The target is a MoaD/ThiS family protein from Gammaproteobacteria.

Target sequence: MNDLSAASETREVGINLFGGFRQFRKESTLSVNMESTFTVADLRRKVAGVFADDQEALSLLKASAFATDTRVLDETETVPTDVALALLPPVCGG

Starting antibody Fv, with each chain numbered sequentially: VH: EVQLVESGGGVVQPGRSLRLSCAASEFSKGYLFSHWVRQAPGKGLEWVALIMRDGSIKYYADSVKGRFTISRDNSKNTLYLQMNSLRAEDTAVYYCAREYLEINGPPNGMDVWGQGTTVTVSS VL: EIVMTQSPAFMSATPGDKVNISCKASQDIVDLLNWYQQKPGEAAIFIIQEADILQPGISPRFSGSGYGTDFTLTINNIESEDAAYYFCLQEFSYLYTFGGGTKVEIK

This is the structural model for those sequences.
Amino acid sequence: MNDLSAASETREVGINLFGGFRQFRKESTLSVNMESTFTVADLRRKVAGVFADDQEALSLLKASAFATDTRVLDETETVPTDVALALLPPVCGG
Amino acid sequence: EVQLVESGGGVVQPGRSLRLSCAASEFSKGYLFSHWVRQAPGKGLEWVALIMRDGSIKYYADSVKGRFTISRDNSKNTLYLQMNSLRAEDTAVYYCAREYLEINGPPNGMDVWGQGTTVTVSS
Amino acid sequence: EIVMTQSPAFMSATPGDKVNISCKASQDIVDLLNWYQQKPGEAAIFIIQEADILQPGISPRFSGSGYGTDFTLTINNIESEDAAYYFCLQEFSYLYTFGGGTKVEIK
């Protein structure tokens, strides 16, 4: 059945870009459309699409963690909703 | 409104240890990193360390790395700085500060600071 | 380490003056530079975010500008209450560094 729409709704969310990511984007946040069922891996793939033509950005993204204001997120977990999201590069890349 | 209160400062001899505490009146959303910043008498500000709320990320200034340890106890809304092998150059007022993160908002900043606790390291 | 160099270290101003404080980074930090005001014996107050974003509750007499390595804090129509130390802070790296500070006195 495909009418459990509340479980799969799409929304626009902002991801706060830290450190070296600001070299690739002027805005402090990156806006992406996210389904409520996205894992962190899904979100990473979506962001990779935004940086598709920039190998330096893609390389940094691969080394970076997604986080909320409280914790670093695991790759396999569902992205929390209604919380701030951050993309945290490693120190050497910062 | 978040309020931060430092404690644990005092006068100690070189080579000794002290533990500083920073009590937060509440943890609110947008509280990504906690920081220690210090200021030697008549000098400028020096960043010391940061810790992420879940403790998963910690960084230290080179001047204190290996001697100081930042930690937190979220059940007590308290940030700590364990200072070992203290030196005269560690004499300073120590401030704690929060760095916020808002959903879809402007990026981080150290927007709330405590009033500081004084550490004096002298023979 | 990203070194932040402020100038001047000291200045004296008369009420009504326009003053500029310079902060230079040892490498490109894009716009990731904040400004803080500190009065003697007090904690710092956050005044400018990301080179040019004025913080809530801060007088619009304050403004910031710059990108890359060269940044300026401007105080228009300076008042006696503005006497303080001013510090820049880079947040490009998690190994945060402050500038050396600028002491502003009002005659």
């Amino acid at each position: 059945m495909n009418d459990l729409s509340a479980a799969s709704e799409t929304r626009e969310v902002g991801i706060n870009l830290f450190g070296g990511f600001r070299q690739f984007r002027k805005e402090s946040t990156l806006s992406v459309n996210m389904e409520s069922t996205f894992t962190v891996a899904d979100l990473r793939r979506k962001v990779a699409g935004v940086f598709a033509d920039d190998q330096e950005a893609l390389s940094l993204l691969k080394a970076s963690a997604f986080a909320t204001d409280t914790r670093v997120l695991d790759e396999t977990e569902t992205v929390p909703t209604d919380v701030a999201l951050a993309l945290l590069p490693p120190v050497c890349g910062g | 409104e978040v309020q931060l209160v430092e404690s644990g400062g005092g006068v100690v001899q070189p080579g000794r240890s002290l533990r500083l505490s920073c009590a937060a009146s509440e943890f609110s959303k947008g509280y990504l990193f906690s920081h220690w910043v210090r200021q030697a008498p008549g000098k400028g500000l020096e960043w010391v360390a940061l810790i992420m709320r879940d403790g998963s990320i910690k960084y230290y200034a080179d001047s204190v790395k290996g001697r100081f340890t930042i930690s937190r106890d979220n059940s007590k809304n308290t940030l700590y700085l364990q200072m070992n092998s203290l030196r005269a150059e560690d004499t300073a007022v120590y401030y704690c500060a929060r760095e916020y993160l808002e959903i879809n908002g402007p990026p981080n900043g150290m927007d709330v600071w405590g009033q500081g606790t004084t550490v004096t390291v002298s023979s | 380490e990203i070194v932040m160099t402020q100038s001047p270290a000291f200045m004296s101003a008369t009420p009504g003056d326009k003053v500029n404080i310079s902060c230079k980074a040892s490498q490109d930090i894009v716009d990731l530079l904040n400004w803080y005001q500190q009065k003697p014996g007090e904690a710092a107050i956050f005044i400018i975010q990301e080179a040019d974003i004025l913080q809530p509750g801060i007088s619009p007499r304050f403004s910031g500008s710059g990108y890359g390595t060269d940044f300026t804090l401007t105080i228009n129509n300076i008042e006696s209450e503005d006497a303080a130390y001013y510090f820049c802070l880079q947040e490009f790296s998690y190994l945060y560094t402050f500038g050396g500070g600028t002491k502003v006195e009002i005659k």

All structures and binding effects described here were computed rather than measured, so they are at best plausible estimates.

The first mutant was heavy p.Met52Glu + light p.Tyr94Met. Heavy Met52, in CDR-H2, lay against target Arg71 and Val72, and light Tyr94, in CDR-L3, against target Pro89 and Val91. Versus the running best, here the starting design, the mutant was predicted to bind far more weakly. It could not be placed reliably on the target. Burying a charge or losing the aromatic ring could each have been responsible.

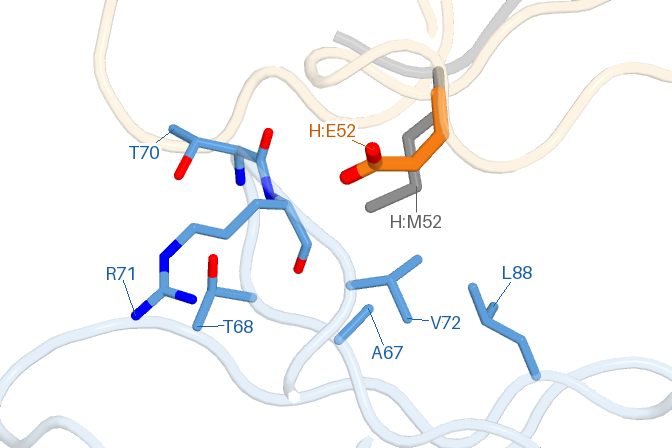
Heavy p.Met52Glu near target Arg71, Val72 and Leu88, with the old side chain gray, the new one orange and target residues blue. In every panel, a dashed line is a polar contact in that particular model; some don't hold up in repeat predictions, and the text doesn't count them.

In heavy p.Phe33Met + heavy p.Arg53Met, the original phenylalanine only grazed target Phe18, while the arginine rested on target Thr70. The predicted effect was much weaker binding. No dependable complex emerged, leaving the cause open, although the phenylalanine may have supported the neighbouring binder loops.

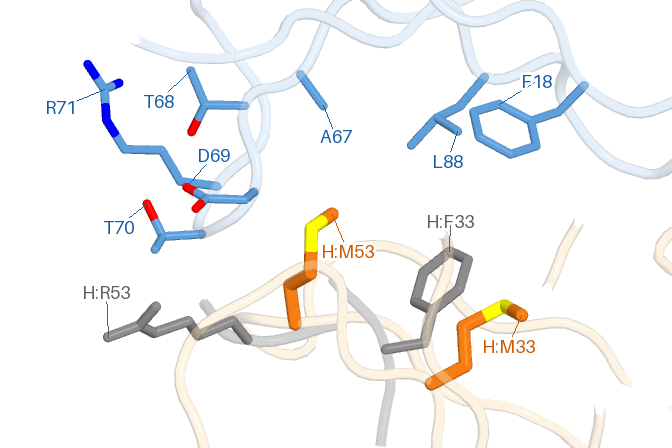
Heavy p.Phe33Met + heavy p.Arg53Met near target Phe18, Asp69 and Thr70.

Heavy p.Ile103Leu + light p.Asp31Asn changed a CDR-H3 residue lying on target Asp82, Val83 and Ala84 and a CDR-L1 residue salt-bridged to target Arg22. The mutant behaved as an improved binder in the prediction and became the running best. The leucine kept the same neighbours, the asparagine hydrogen-bonded to target Arg22, and heavy Pro107 eased away from target Ser28. A neutral partner for the arginine apparently sufficed at light 31, but these contacts did not explain the gain.

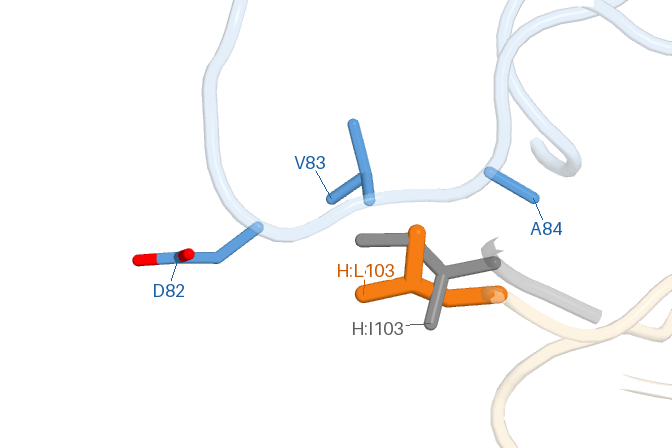
Heavy p.Ile103Leu beside target Asp82, Val83 and Ala84.

Before heavy p.Met52Leu + heavy p.Asn108Tyr, the methionine touched target Arg71, Val72 and Leu88, and the asparagine touched target Phe18. Set against the running best, the mutant's computed affinity came out behind. Heavy Leu52 reached only target Arg71. The tyrosine hydrogen-bonded to the backbone of target Leu17 and met target Phe18, which heavy Leu101 no longer touched. Leucine's shorter reach may have cost more than the new bond repaid.

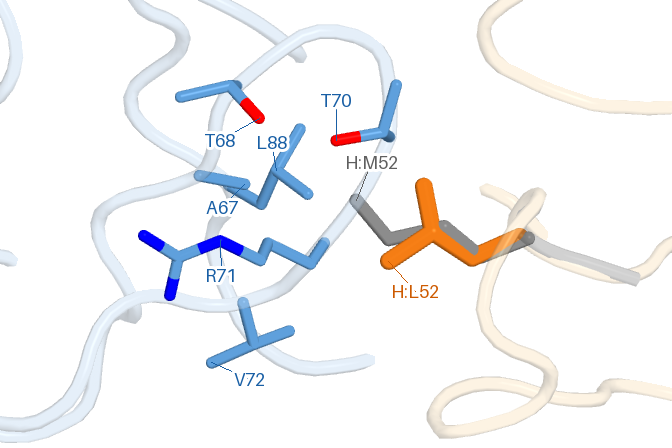
Heavy p.Met52Leu near target Arg71, Val72 and Leu88.

Heavy p.Arg53Glu + heavy p.Asp54Met altered adjacent CDR-H2 residues. The arginine contacted target Thr70; the aspartate lay against target Thr70 and Arg71, shared a backbone hydrogen bond with the former and bonded to the backbone of target Val72. Compared with the running best, this mutant was expected to bind far more weakly. Its position on the target was uncertain. Methionine could hardly have replaced aspartate's polar contacts, and glutamate may have been repelled by target Asp69.

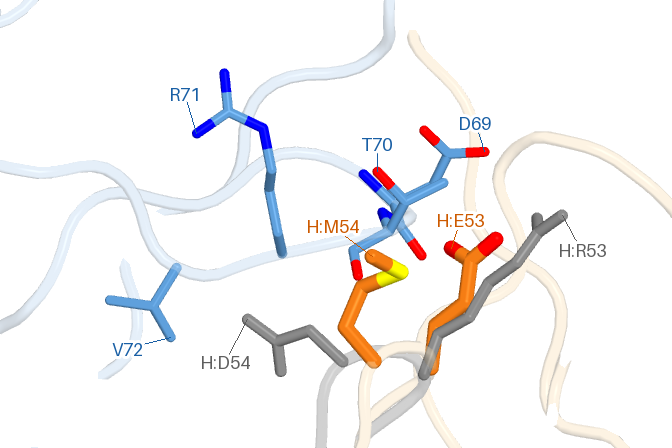
Heavy p.Arg53Glu + heavy p.Asp54Met, overlaid on the earlier design's pose, with target Asp69 through Val72.

Heavy p.Gly30Asn + light p.Val30Trp replaced a CDR-H1 glycine whose backbone bonded to target Asp69 and a CDR-L1 valine nestled against helical target residues Arg22 and Gln23. The modelled effect was that binding got much weaker. No trustworthy arrangement was found. Tryptophan may have been too bulky beside the helix, or the heavy loop may have needed glycine's flexibility.

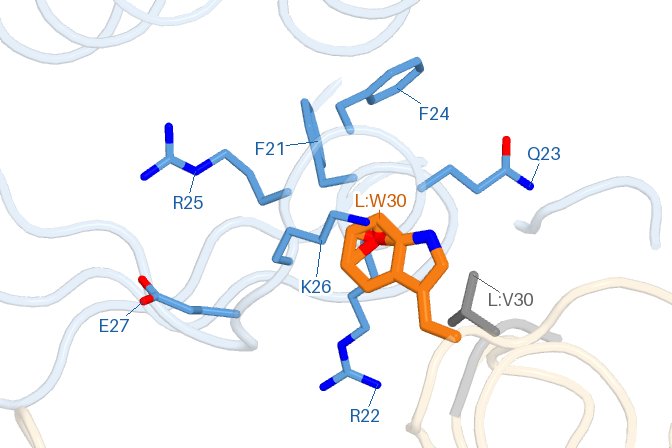
Light p.Val30Trp beside target Phe21 through Glu27.

In light p.Val30Leu + light p.Ser93Ala, the valine again started against target Arg22 and Gln23, while the serine had no consistent target contact. The mutant was modelled as a severely compromised binder. Leucine touched the same two residues and alanine made no lasting contact, so the contacts did not account for the drop.

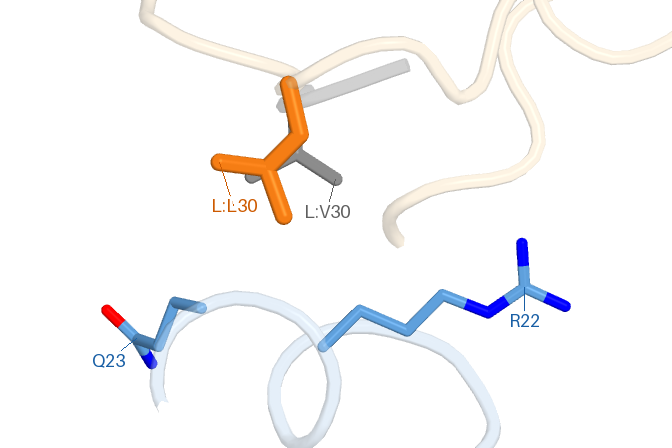
Light p.Val30Leu with target Arg22 and Gln23.

Heavy p.Arg53Thr + heavy p.Pro107Thr exchanged the arginine on target Thr70 and a proline that brushed target Ser28. Predicted affinity came out about even with the running best, and neither substitution was kept. Heavy Thr53 still met target Thr70 and added a hydrogen bond to the backbone of target Asp69, while heavy Thr107 had no regular partner. A small polar residue thus seemed able to stand in for the arginine.

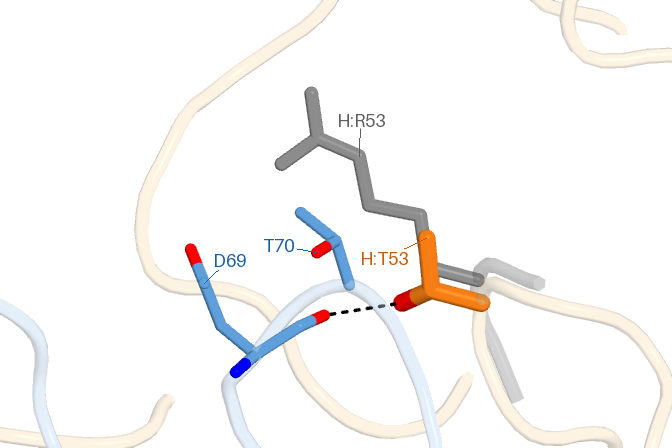
Heavy p.Arg53Thr with target Asp69 and Thr70.

Heavy p.Leu101Tyr + light p.Val30Tyr involved the CDR-H3 leucine on target Asn16, Phe18 and Ala84 and the valine on target Arg22 and Gln23. Against the running best, the mutant was computed to bind far less tightly. It settled into no reliable binding geometry, possibly because one or both sites lacked room for a ring.

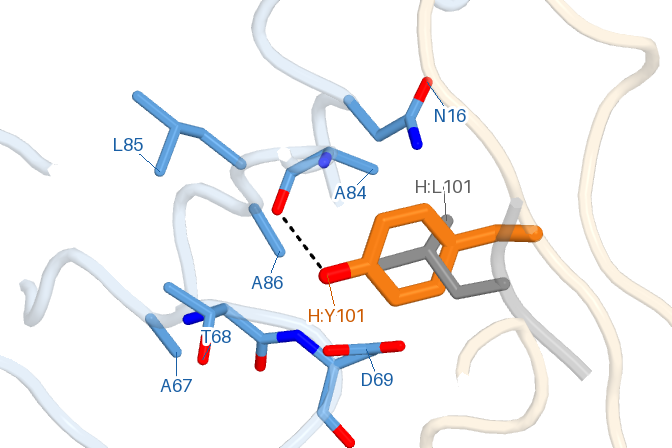
Heavy p.Leu101Tyr near target Asn16, Asp69 and Ala84.

Heavy p.Tyr31Leu + heavy p.Leu101Ile changed a tyrosine that skimmed target Asp69 and the same leucine on target Asn16, Phe18 and Ala84. The expected effect was binding neither clearly stronger nor weaker, so the running best stood. Heavy Leu31 remained marginal, and heavy Ile101 lay against target Asp69 and Ala84. Heavy 101 appeared to tolerate an aliphatic residue of equal size, even with a shift in partners.

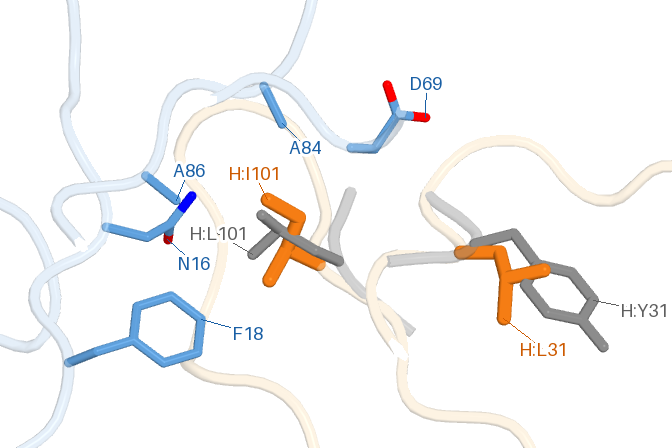
Heavy p.Tyr31Leu + heavy p.Leu101Ile near target Asn16, Phe18, Asp69 and Ala84.

Heavy p.Tyr31Lys + light p.Val30Tyr revisited the tyrosine at the edge of target Asp69 and the valine against target Arg22 and Gln23. In the prediction, this mutant behaved as a much poorer binder. Both new residues kept the old contacts, which offered no explanation. Still, every enlargement of light Val30 had accompanied a large loss, suggesting a size limit there.

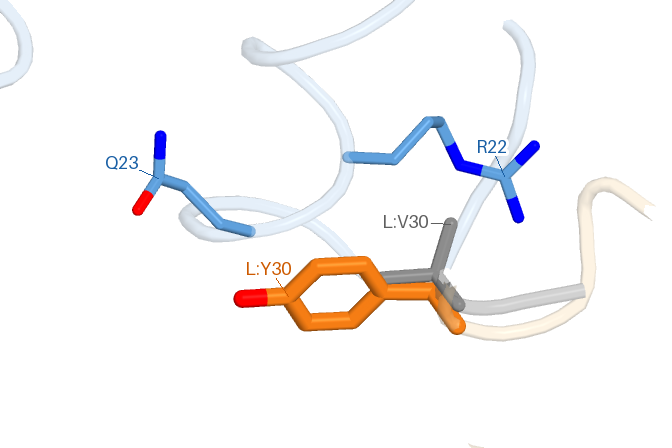
Light p.Val30Tyr with target Arg22 and Gln23.

In heavy p.Asn108Phe + light p.Phe92Met, the asparagine had touched target Phe18, and the light-chain phenylalanine had covered target Gly19, Gly20 and Gln23. Modelled affinity fell behind that of the running best. Heavy Phe108 found no steady partner and light Met92 lost target Gly20, although heavy Pro107 gained target Asn16. A flat ring may suit the exposed glycine backbone better than methionine does, but the lost contact at heavy 108 could equally have mattered.

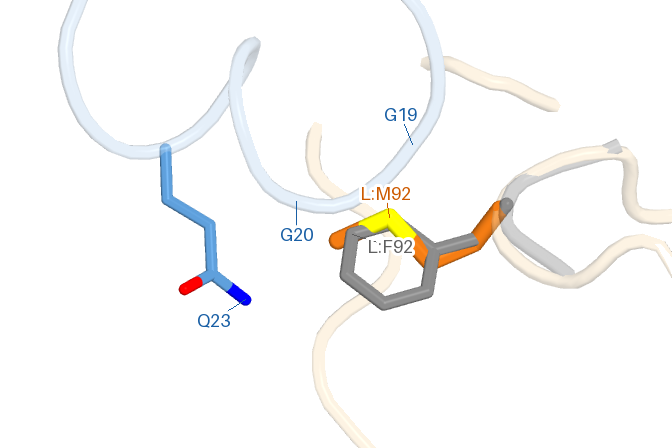
Light p.Phe92Met over target Gly19, Gly20 and Gln23.

Heavy p.Leu32Ile + heavy p.Gly105Gln changed a CDR-H1 leucine touching target Phe18 and Asp69 and a CDR-H3 glycine without a persistent contact. Versus the running best, the mutant was predicted to bind tighter, and both substitutions were carried forward. Heavy Ile32 met target Asp69 and Leu88, and heavy Gln105 grazed target Asn16. Heavy Pro107 also came to rest on that asparagine, while heavy Leu103 left target Ala84. Isoleucine's branching may have fitted better against the target's strand, though the CDR-H3 adjustment could also have contributed.

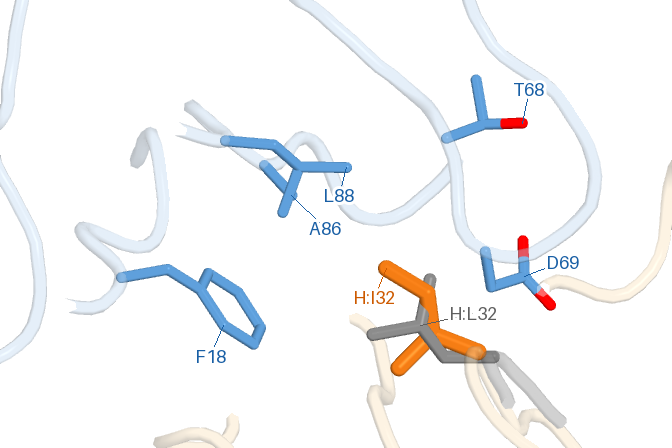
Heavy p.Leu32Ile near target Phe18, Asp69 and Leu88.

Heavy p.Tyr31Ile + heavy p.Met52Asp replaced the tyrosine brushing target Asp69 and the methionine on target Arg71 and Val72. The computed effect was far weaker binding. Heavy Ile31 stayed peripheral, and heavy Asp52 scarcely reached target Val72. Heavy Ile32 lost both its partners, and heavy Arg53 lost a salt bridge it had been making to target Asp69. A short, charged residue probably could not fill methionine's place, loosening the surrounding patch.

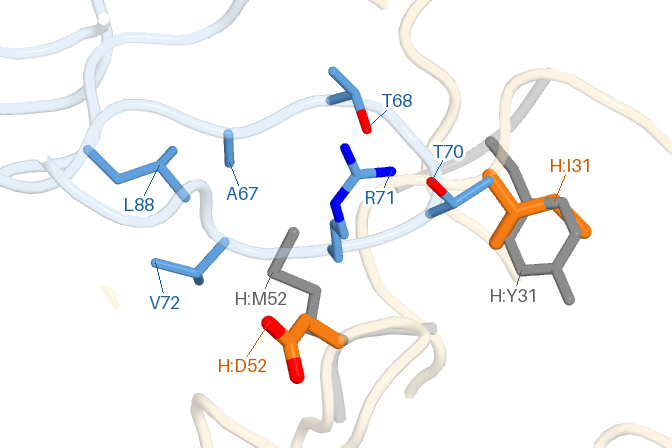
Heavy p.Tyr31Ile + heavy p.Met52Asp with target Arg71, Val72 and Leu88.

Heavy p.Ile32Leu + heavy p.Met52Leu restored leucine where isoleucine touched target Asp69 and Leu88, and again replaced the methionine on target Arg71 and Val72. The mutant was modelled as a badly compromised binder. Heavy Leu32 touched only target Phe18 and heavy Leu52 only target Arg71, while heavy Leu103 traded target Asp82 for Ala84. Giving up hydrophobic contact at both substituted positions plausibly explained the size of the loss.

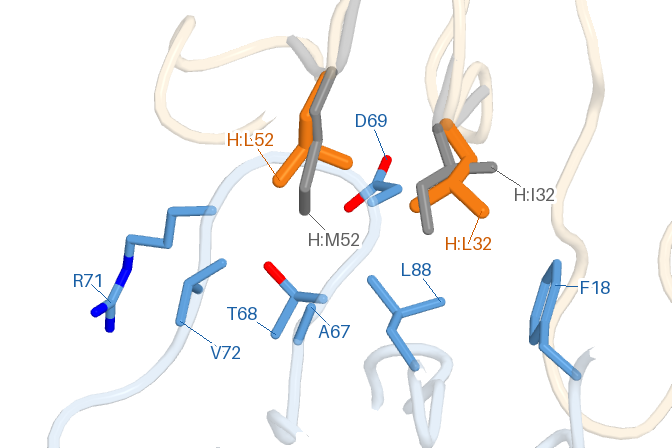
Heavy p.Ile32Leu + heavy p.Met52Leu near target Phe18, Arg71, Val72 and Leu88.

Heavy p.Tyr31Glu + light p.Tyr94Asn exchanged two tyrosines, the heavy one just reaching target Asp69 and the light one lying on target Pro89 and Val91. Expected affinity came out roughly level with the running best, which was retained. Heavy Glu31 remained marginal, light Asn94 hydrogen-bonded to the backbone of target Pro89, and heavy Ile32 lost target Leu88. The new bond may have offset the missing packing.

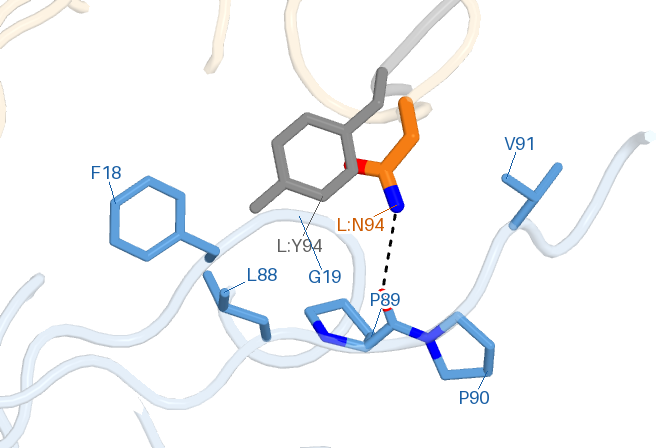
Light p.Tyr94Asn near target Pro89, Pro90 and Val91.

In heavy p.Asp54Glu + light p.Glu50Asn, the aspartate had lain against target Thr70 and Arg71 and bonded to the backbones of target Thr70 and Val72. The CDR-L2 glutamate had formed a salt bridge with target Arg22. Relative to the running best, the mutant was predicted to bind far more weakly. Heavy Glu54 lost the bond to target Val72, light Asn50 hardly reached target Arg22, and light Asn31 also lost its bond to that arginine. Heavy Leu103 regained target Ala84, but the disruption of two polar anchors probably outweighed this.

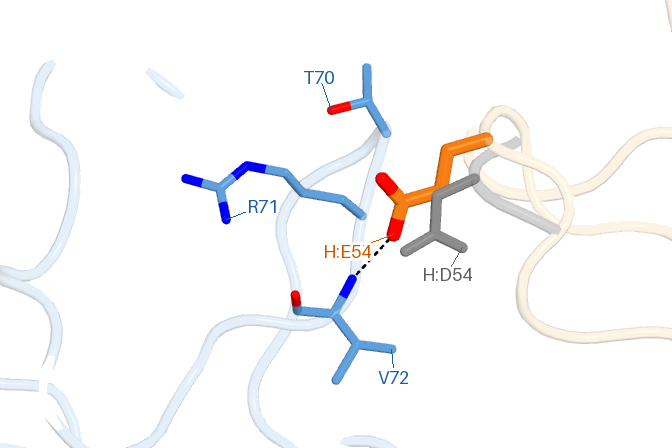
Heavy p.Asp54Glu with target Thr70, Arg71 and Val72.

Heavy p.Asp111Thr + light p.Ile29Val changed residues in CDR-H3 and CDR-L1 that made no sustained contact with the target. The predicted effect was stronger binding, and the mutant became the running best. Neither new residue engaged the target consistently, so direct contacts did not explain the gain; an effect on loop shape was possible.

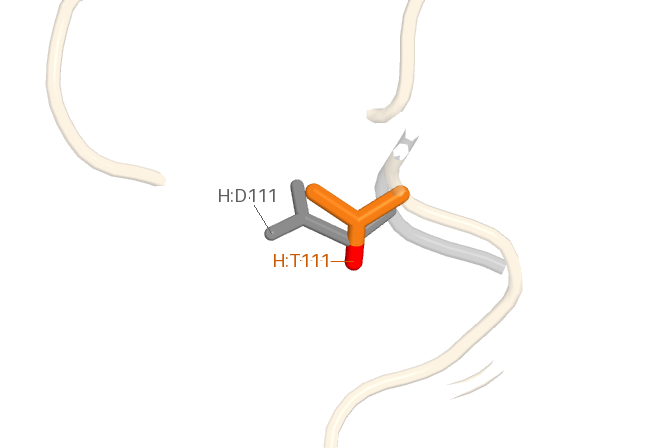
Heavy p.Asp111Thr, with no target residue close enough to be drawn.

That mutant was the best design overall, with a confidently modelled interface and far better predicted binding than the start. It carried heavy p.Leu32Ile + p.Ile103Leu + p.Gly105Gln + p.Asp111Thr and light p.Ile29Val + p.Asp31Asn.

Final sequence: VH: EVQLVESGGGVVQPGRSLRLSCAASEFSKGYIFSHWVRQAPGKGLEWVALIMRDGSIKYYADSVKGRFTISRDNSKNTLYLQMNSLRAEDTAVYYCAREYLELNQPPNGMTVWGQGTTVTVSS VL: EIVMTQSPAFMSATPGDKVNISCKASQDVVNLLNWYQQKPGEAAIFIIQEADILQPGISPRFSGSGYGTDFTLTINNIESEDAAYYFCLQEFSYLYTFGGGTKVEIK

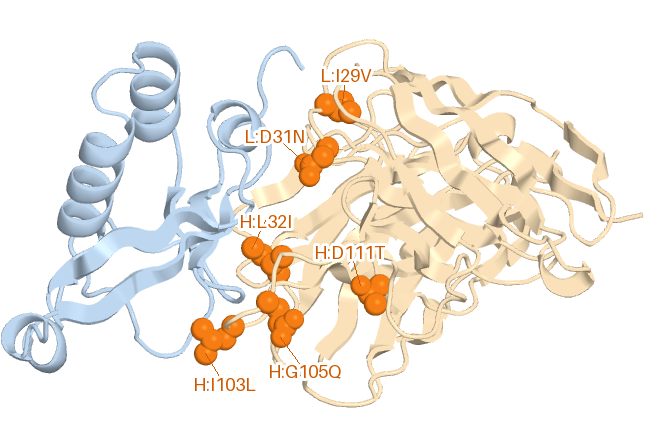
The whole final complex, with the target pale blue, the binder pale orange and side chains that differ from the start as orange spheres.

Because substitutions always came in pairs, preferences at single positions remain inferences. Along target Asp69 to Val72, the predictions favored glycine at heavy 30, a long, uncharged methionine at heavy 52 and a short, hydrogen-bonding aspartate at heavy 54. They also favored isoleucine at heavy 32, reaching target Leu88, and accepted arginine or threonine at heavy 53. Around target Phe18 and Asp82 to Ala84, they favored medium aliphatic residues: leucine or isoleucine at heavy 101 and leucine at heavy 103.

At target Arg22, the favored set was a small valine at light 30, asparagine at light 31 and a charged glutamate at light 50. Phenylalanine at light 92 covered target Gly19 and Gly20, and either tyrosine or asparagine at light 94 served at target Pro89. Heavy Ile57 and Tyr59 and light Leu32 and Leu95 added packing but were never varied. The predictions argued against enlarging light 30, putting leucine or an acid at heavy 52, lengthening heavy 54, removing the charge at light 50, and placing aromatic rings at heavy 101 or 108.